Client: The target is a DUF861 domain-containing protein from Actinomycetes.

Target sequence: MPSVKPASADVKFTPCAYVTAETLIEGDPQEREHTYFARDGFVIGAWEAQPYTEHIDAYPSDEFCTVLRGSVTLTADEGESHTFKAGESFTIEAGWAGTWRVHEPFLKLFAAASPN

Starting minibinder: RLTLEEAIEALLEAAETEEASLVEYEAPSGFTAVISMNSLEDEDARPQVNVRFPSGSRLRLVADEPVRTEEEAVEAFRELEDEAEERLERLRAQ

Folding the sequences together gives this model.
Amino acid sequence: MPSVKPASADVKFTPCAYVTAETLIEGDPQEREHTYFARDGFVIGAWEAQPYTEHIDAYPSDEFCTVLRGSVTLTADEGESHTFKAGESFTIEAGWAGTWRVHEPFLKLFAAASPN
Amino acid sequence: RLTLEEAIEALLEAAETEEASLVEYEAPSGFTAVISMNSLEDEDARPQVNVRFPSGSRLRLVADEPVRTEEEAVEAFRELEDEAEERLERLRAQ
């Protein structure tokens, strides 16, 4: 049955590993996540991490993010930087390449669609 | 290297005796994946497969519905592996 449910961060998170040793530049991400909704490559969830820096060769999804705690700086390979903190939202397009730096304990909500 | 079935068994066994964990396996077709899931005691236990293809591209696969039993979890992981295999075939045809 179709439903409406809260997207509260007061839920149990599960370890995940989107960051690898090959892409990790600095820090220990200790990633965890929760999935509120998933269907046909569209995922809505929450993701948390400790401070770390990673280089991303190609972001895997078109994604909308809202920062609930902490801050992150995205620096495109061409040098353009944007920093987002709690209360702010941003988008990332699939294929984006650059550096993802988490500055302090970080939590975001996201909605992501993988290209076919 | 673990098969998908062995990885699922390891994941489910770890969830009973410790915090939820990540289990890595390599598919015979050539991709690697890390599987994860919340404890089946949770209302929202949802199998997830994070795939890394030989090309370097990634794919996050998440079950459409939560699972309630080990049998349901196994079936969900198999379905996600089938989807990863289909994506690998498409990538190789390009």

Consultant: Every structure and every effect on binding discussed here comes from computation, not experiment.

Client: The first candidate makes the change R58A in binder strand 4. What happens?

Consultant: R58 hydrogen-bonds to the backbone of target Y18 and forms a salt bridge with target E54. The candidate ranks lower, so the start remains our reference, the best design so far. No reliable pose emerges, plausibly because alanine gives up those contacts and offers nothing in return.

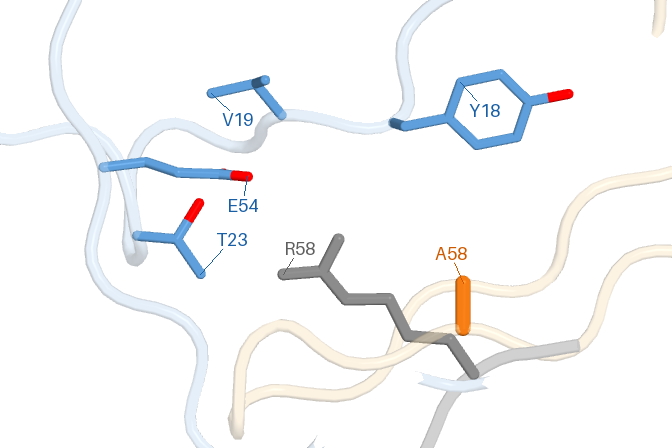
R58A near target Y18, T23 and E54, with the old side chain gray, the new one orange and target residues blue. The close-ups each come from a single predicted structure, whose polar contacts are dashed; the text counts only contacts that most of the models share.

Client: What about V62L in strand 4, A63G in the following loop and R87Y in helix 2?

Consultant: V62 rests against target A38 and V43, A63 grazes that same alanine, and R87 hydrogen-bonds to the backbone of target P115. Together the changes are predicted to be harmful and are dropped. The binder's placement is uncertain, and none can be blamed individually.

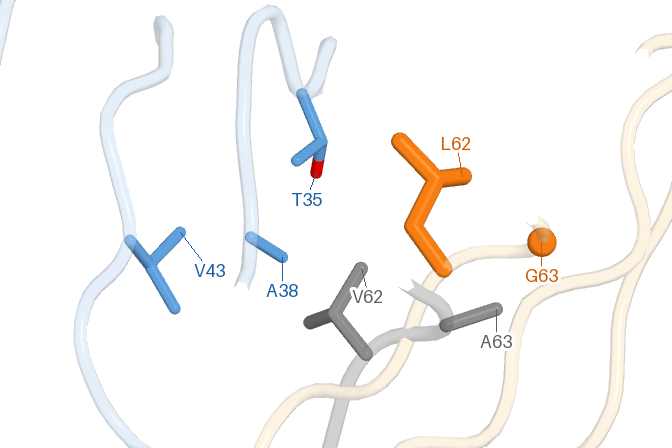
V62L and A63G beside target T35, A38 and V43.

Client: And N50Y, in strand 3?

Consultant: N50 lies against target Y18. This candidate ranks higher and becomes the reference. The tyrosine covers target C16, A17, Y18 and E33, hydrogen-bonding to the glutamate, while binder S36 gains a hydrogen bond to the backbone of target P15. That broader coverage probably outweighs losses elsewhere, including binder Q48's bond to target E33.

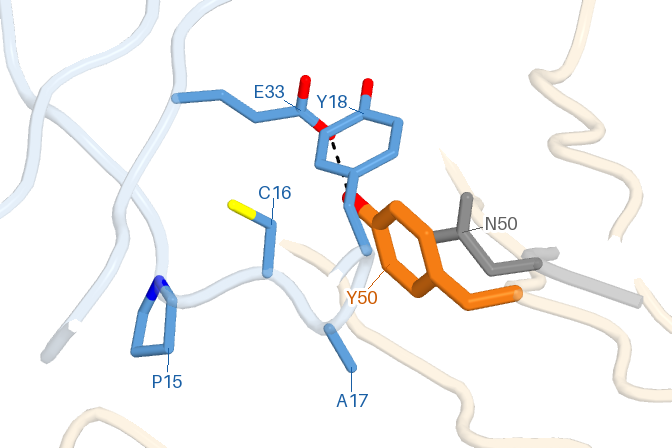
N50Y with target C16, A17, Y18 and E33.

Client: Suppose Y50N reverses that, alongside the loop changes E19D and S55N?

Consultant: Y50 holds the patch just described, while E19 and S55 have no steady target partner. The combination ranks far lower and is discarded. N50 keeps only target Y18, and binder S36 loses its backbone bond, although D19 pairs with target K12. Losing the ring may matter, but this candidate does not isolate it.

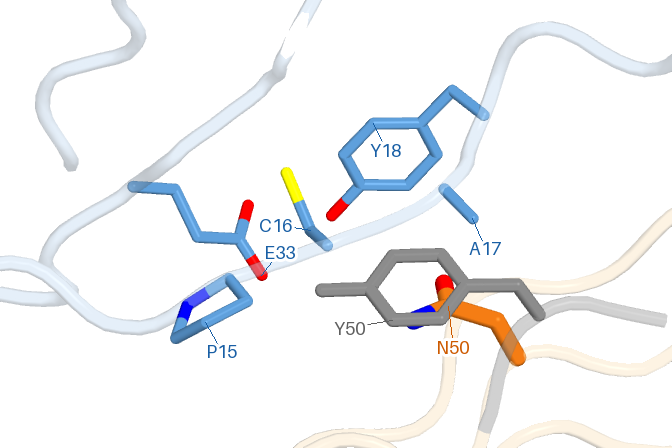
Y50N with target C16, A17, Y18 and E33.

Client: What if E19D and Y50N come with Q48G, in strand 3, instead?

Consultant: In the reference, Q48 only brushes target E33 and T35. This set is predicted to be helpful, and all three changes carry forward. N50 now contacts target A17 and hydrogen-bonds to its backbone, while D19 and G48 make no steady contact. Removing the glutamine side chain may let the strand settle differently against the target.

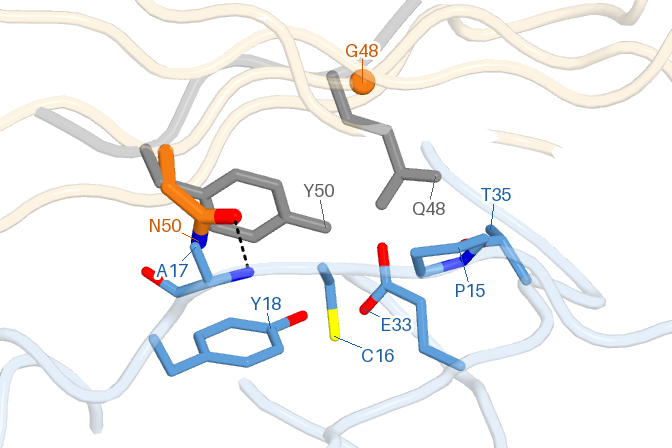
Y50N and Q48G near target A17, Y18, E33 and T35.

Client: How does S55N do alone?

Consultant: S55 has no lasting target contact. The change is predicted to be harmless but is not kept, and asparagine finds no partner either. This candidate differs from the much poorer E19D, Y50N, S55N candidate only by Q48G, which points to the glycine as the decisive difference.

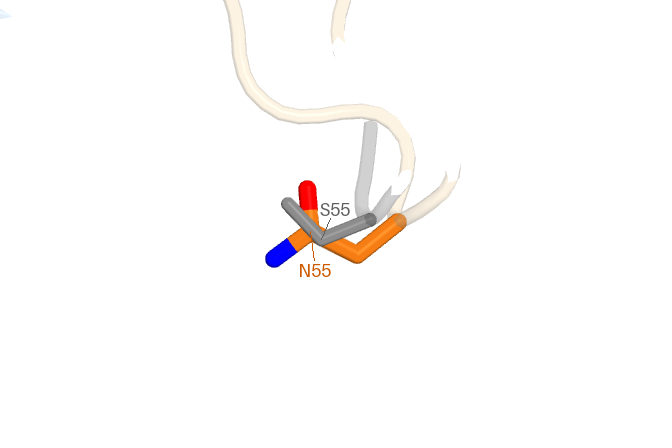
S55N, with no target residue close enough to draw.

Client: And A15L, in helix 1?

Consultant: Binder A15 does not engage the target. The ranking hardly moves, and the reference stands. Leucine makes no contact either, so its extra hydrophobic surface presumably goes unused at the interface.

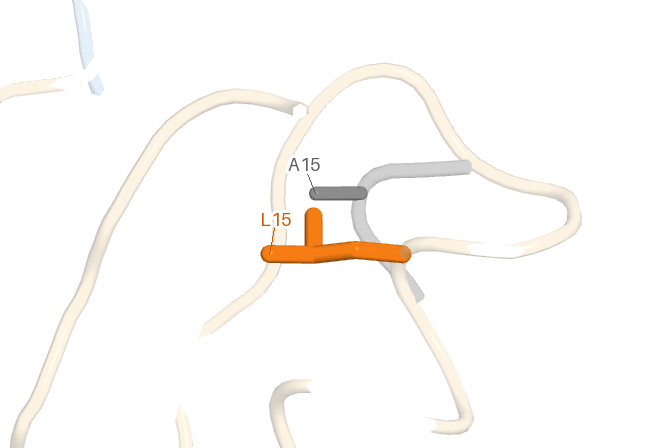
A15L, with no target residue within drawing range.

Client: What comes of L22F in a loop with R52M in strand 3?

Consultant: L22 nestles against target P15 and C16, while R52 skims target T20 and E22. The pair ranks far lower and is rejected. There is no dependable pose to inspect. The ring may crowd a spot that suits leucine, but losing the arginine could also contribute.

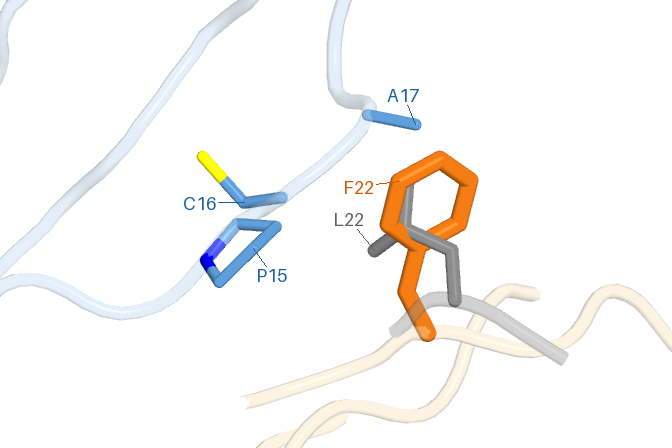
L22F beside target P15, C16 and A17.

Client: Back in strand 4, what does R58M do?

Consultant: R58 still bonds to the target's Y18 backbone and pairs with its E54. Methionine is predicted to be very harmful, so arginine stays. It only grazes target Y18 and P60, suggesting that a long, flexible side chain gains too little packing to repay the lost polar contacts.

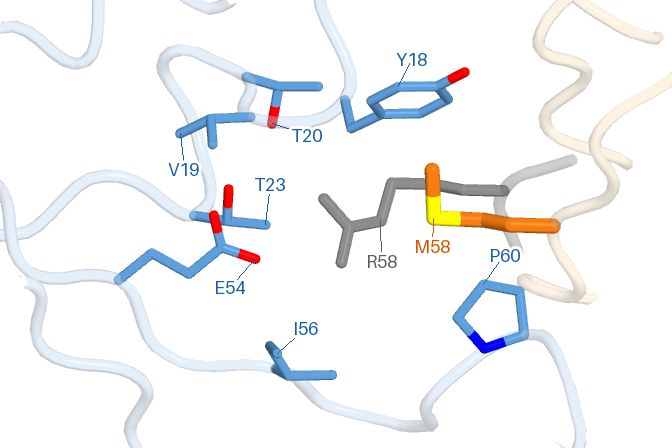
R58M among target Y18, E54, I56 and P60.

Client: How about N38Y, in a binder loop?

Consultant: N38 sits against target T14 and hydrogen-bonds to it. The candidate ranks far below the reference and is set aside. Yet tyrosine touches target K12, F13 and T14, with backbone bonds to the first two. The cost may lie elsewhere: binder N50 loses its hold on target A17, and binder D44 leaves target H34.

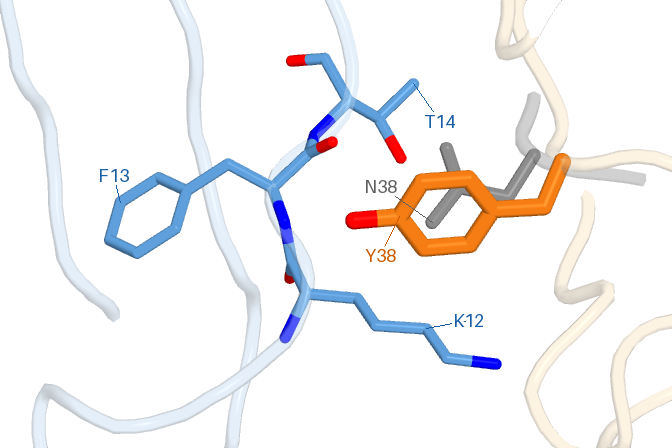
N38Y with target K12, F13 and T14.

Client: And R58L?

Consultant: This again replaces the arginine that reaches target Y18 and E54. It ranks far lower and is not adopted. Leucine makes only glancing contact with target Y18, T20 and P60. As with alanine and methionine, polar contacts seem to be lost without adequate replacement.

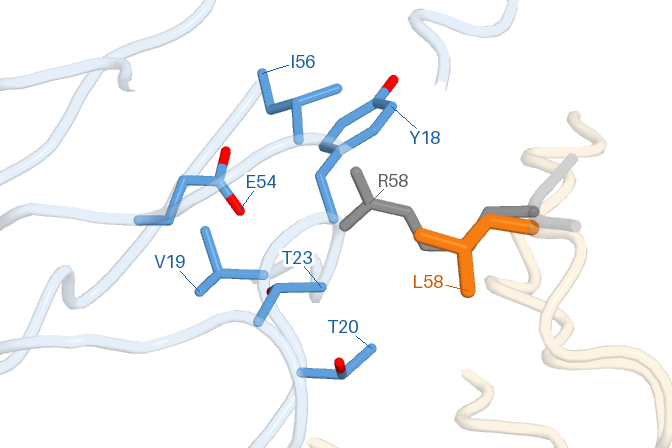
R58L near target Y18, T20 and E54.

Client: What about reversing a loop charge with D44K?

Consultant: D44 leans on target H34. The prediction is that lysine is very harmful, so aspartate remains. K44 finds no steady partner, and binder D42 loses its salt bridge to target K12, which pairs with binder D19 instead. A positive charge here may unsettle how this acidic loop meets the target.

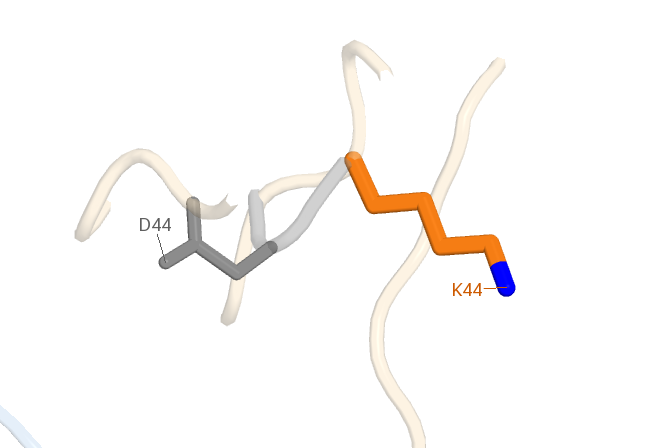
D44K, with the old binder laid onto the new pose and no target residue close enough to draw.

Client: What does R60Q do in strand 4?

Consultant: R60 lies along target Y18. Glutamine ranks far lower, leaving the reference in place. It keeps that contact and even adds a hydrogen bond there, so local contacts do not explain the drop. Binder V34 and N50 both lose their packing against target A17, which may be the real cost.

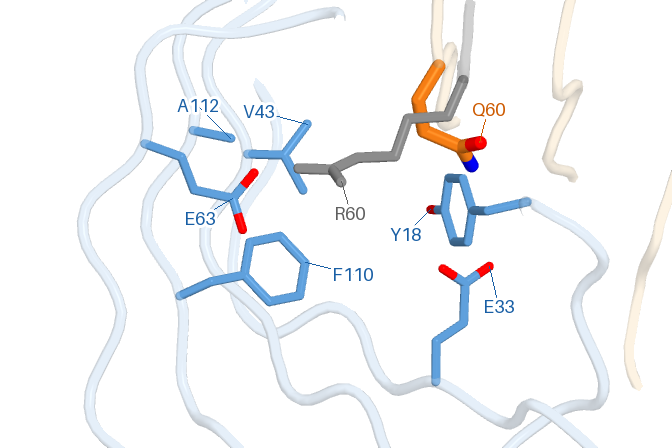
R60Q with target Y18, E33 and F110.

Client: And the loop change A20G?

Consultant: Binder A20 rests on target P15. Glycine is predicted to be helpful and joins the reference. It scarcely reaches the proline, while neighbouring binder D19 gains a salt bridge to target K12. Added loop flexibility may help, though that bridge also appears in poorer candidates and cannot be the whole explanation.

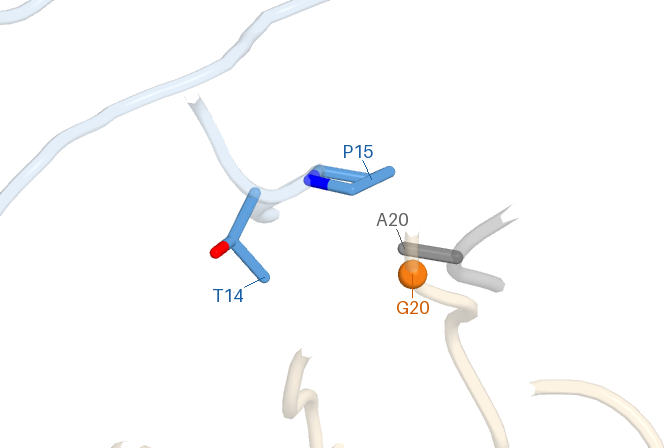
A20G beside target T14 and P15.

Client: What about E43P in a loop, with R78E and D82R in helix 2?

Consultant: None of these binder residues holds the target steadily. The set is predicted to be harmless, with no gain, and is left behind. The new residues also stay out of contact. Binder D42 loses its salt bridge to target K12, which suggests that pairing is dispensable here.

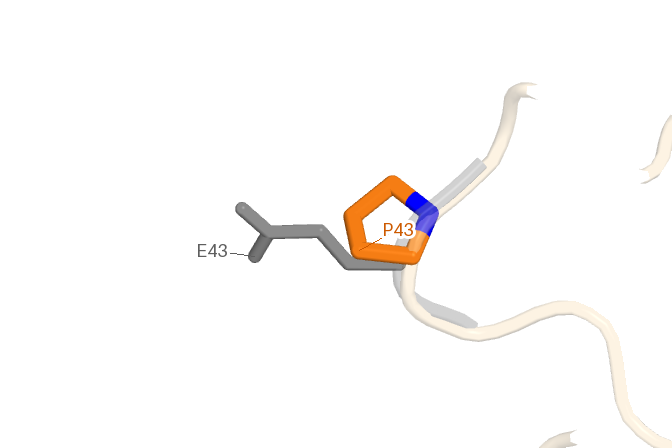
E43P, with no target residue near enough to show.

Client: How do R58Y and the loop change D64E fare together?

Consultant: R58 now hydrogen-bonds to target T23 as well as holding target Y18 and E54. D64 sits near the like-charged target D40. The pair ranks higher and becomes the reference. Y58 packs against target P60, while E64 reaches target A38 and R39 and bonds to the backbone of target D40, though the like charges remain close. Binder D44 also gains a hydrogen bond to target H34. An aromatic ring against proline may supply packing that the aliphatic replacements lack, and glutamate's extra reach may help, but neither change is isolated.

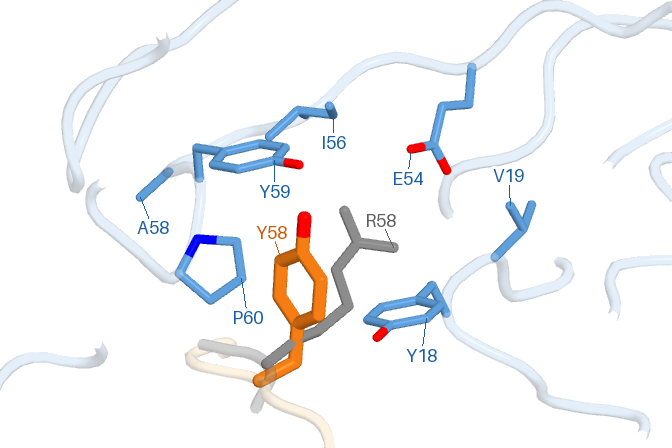
R58Y among target Y18, E54, Y59 and P60.

Client: What happens with D19Y in its loop, R52E in strand 3 and Y58F in strand 4?

Consultant: D19 now only brushes target R32, R52 contacts target T20, and Y58 meets target P60. This combination is predicted to be very harmful and is dropped. Without a trustworthy pose, the added bulk, reversed charge and missing hydroxyl cannot be told apart as causes.

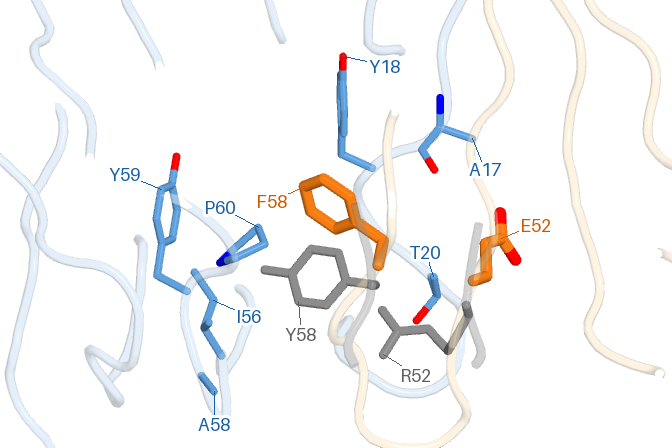
Y58F and R52E near target Y18, T20 and P60.

Client: And the loop changes D19E and R46Q, with R90Q in helix 2?

Consultant: R46 lies against target T35 and hydrogen-bonds to its backbone, while D19 and R90 just graze target R32 and N116, respectively. The candidate ranks far lower and is not kept. Q46 hardly reaches the threonine, the other two lose contact, and the pose shifts, undoing binder S36's bond to target P15 and binder V34's packing on target A17. Losing an R46 anchor is a plausible cause, though it is not tested alone.

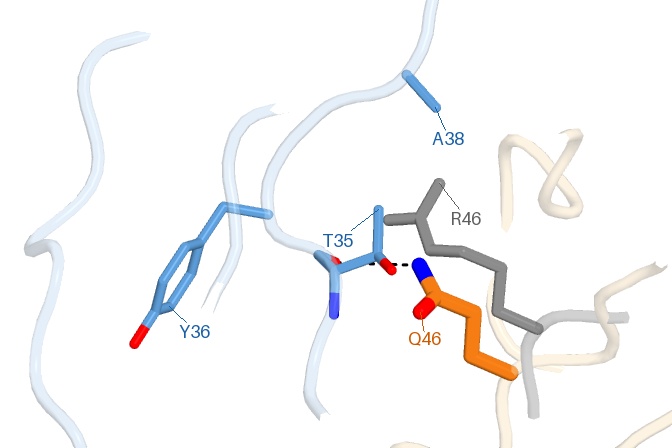
R46Q beside target T35, Y36 and A38.

Client: Which design is best overall?

Consultant: The one carrying E19D, A20G, Q48G, R58Y and D64E. It ranks far higher than the start, and its interface is confidently predicted.

Final sequence: RLTLEEAIEALLEAAETEDGSLVEYEAPSGFTAVISMNSLEDEDARPGVNVRFPSGSYLRLVAEEPVRTEEEAVEAFRELEDEAEERLERLRAQ

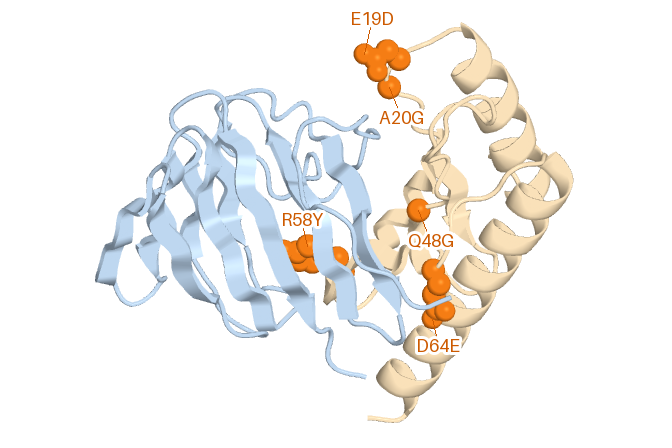
The whole final complex, with the target pale blue, the binder pale orange and side chains that differ from the start as orange spheres.

Client: So what does this target want from a binder?

Consultant: The predictions favor a close fit along the target loop from K12 to T20. Hydrophobic binder L22 and V34 cover target P15 to A17, while small polar S36, N38 and N50 bond to the loop's backbone. Glycine is favored at binder positions 20 and 48, the latter with asparagine at 50.

Around that, they favor binder D44 against target H34, R46 against target T35, and R60 across target Y18 with a salt bridge to target E33. Binder R52, V62 and R87 add contacts whose separate value is untested. Position 58 suits either arginine with its polar contacts or tyrosine against target P60, the latter seen only alongside binder E64.

They disfavor alanine, methionine or leucine at binder position 58, tyrosine at 38, lysine at 44 and glutamine at 60. Changes confined to positions away from the interface bring no predicted gain, and new local contacts tend not to pay when the hold on target A17 slips.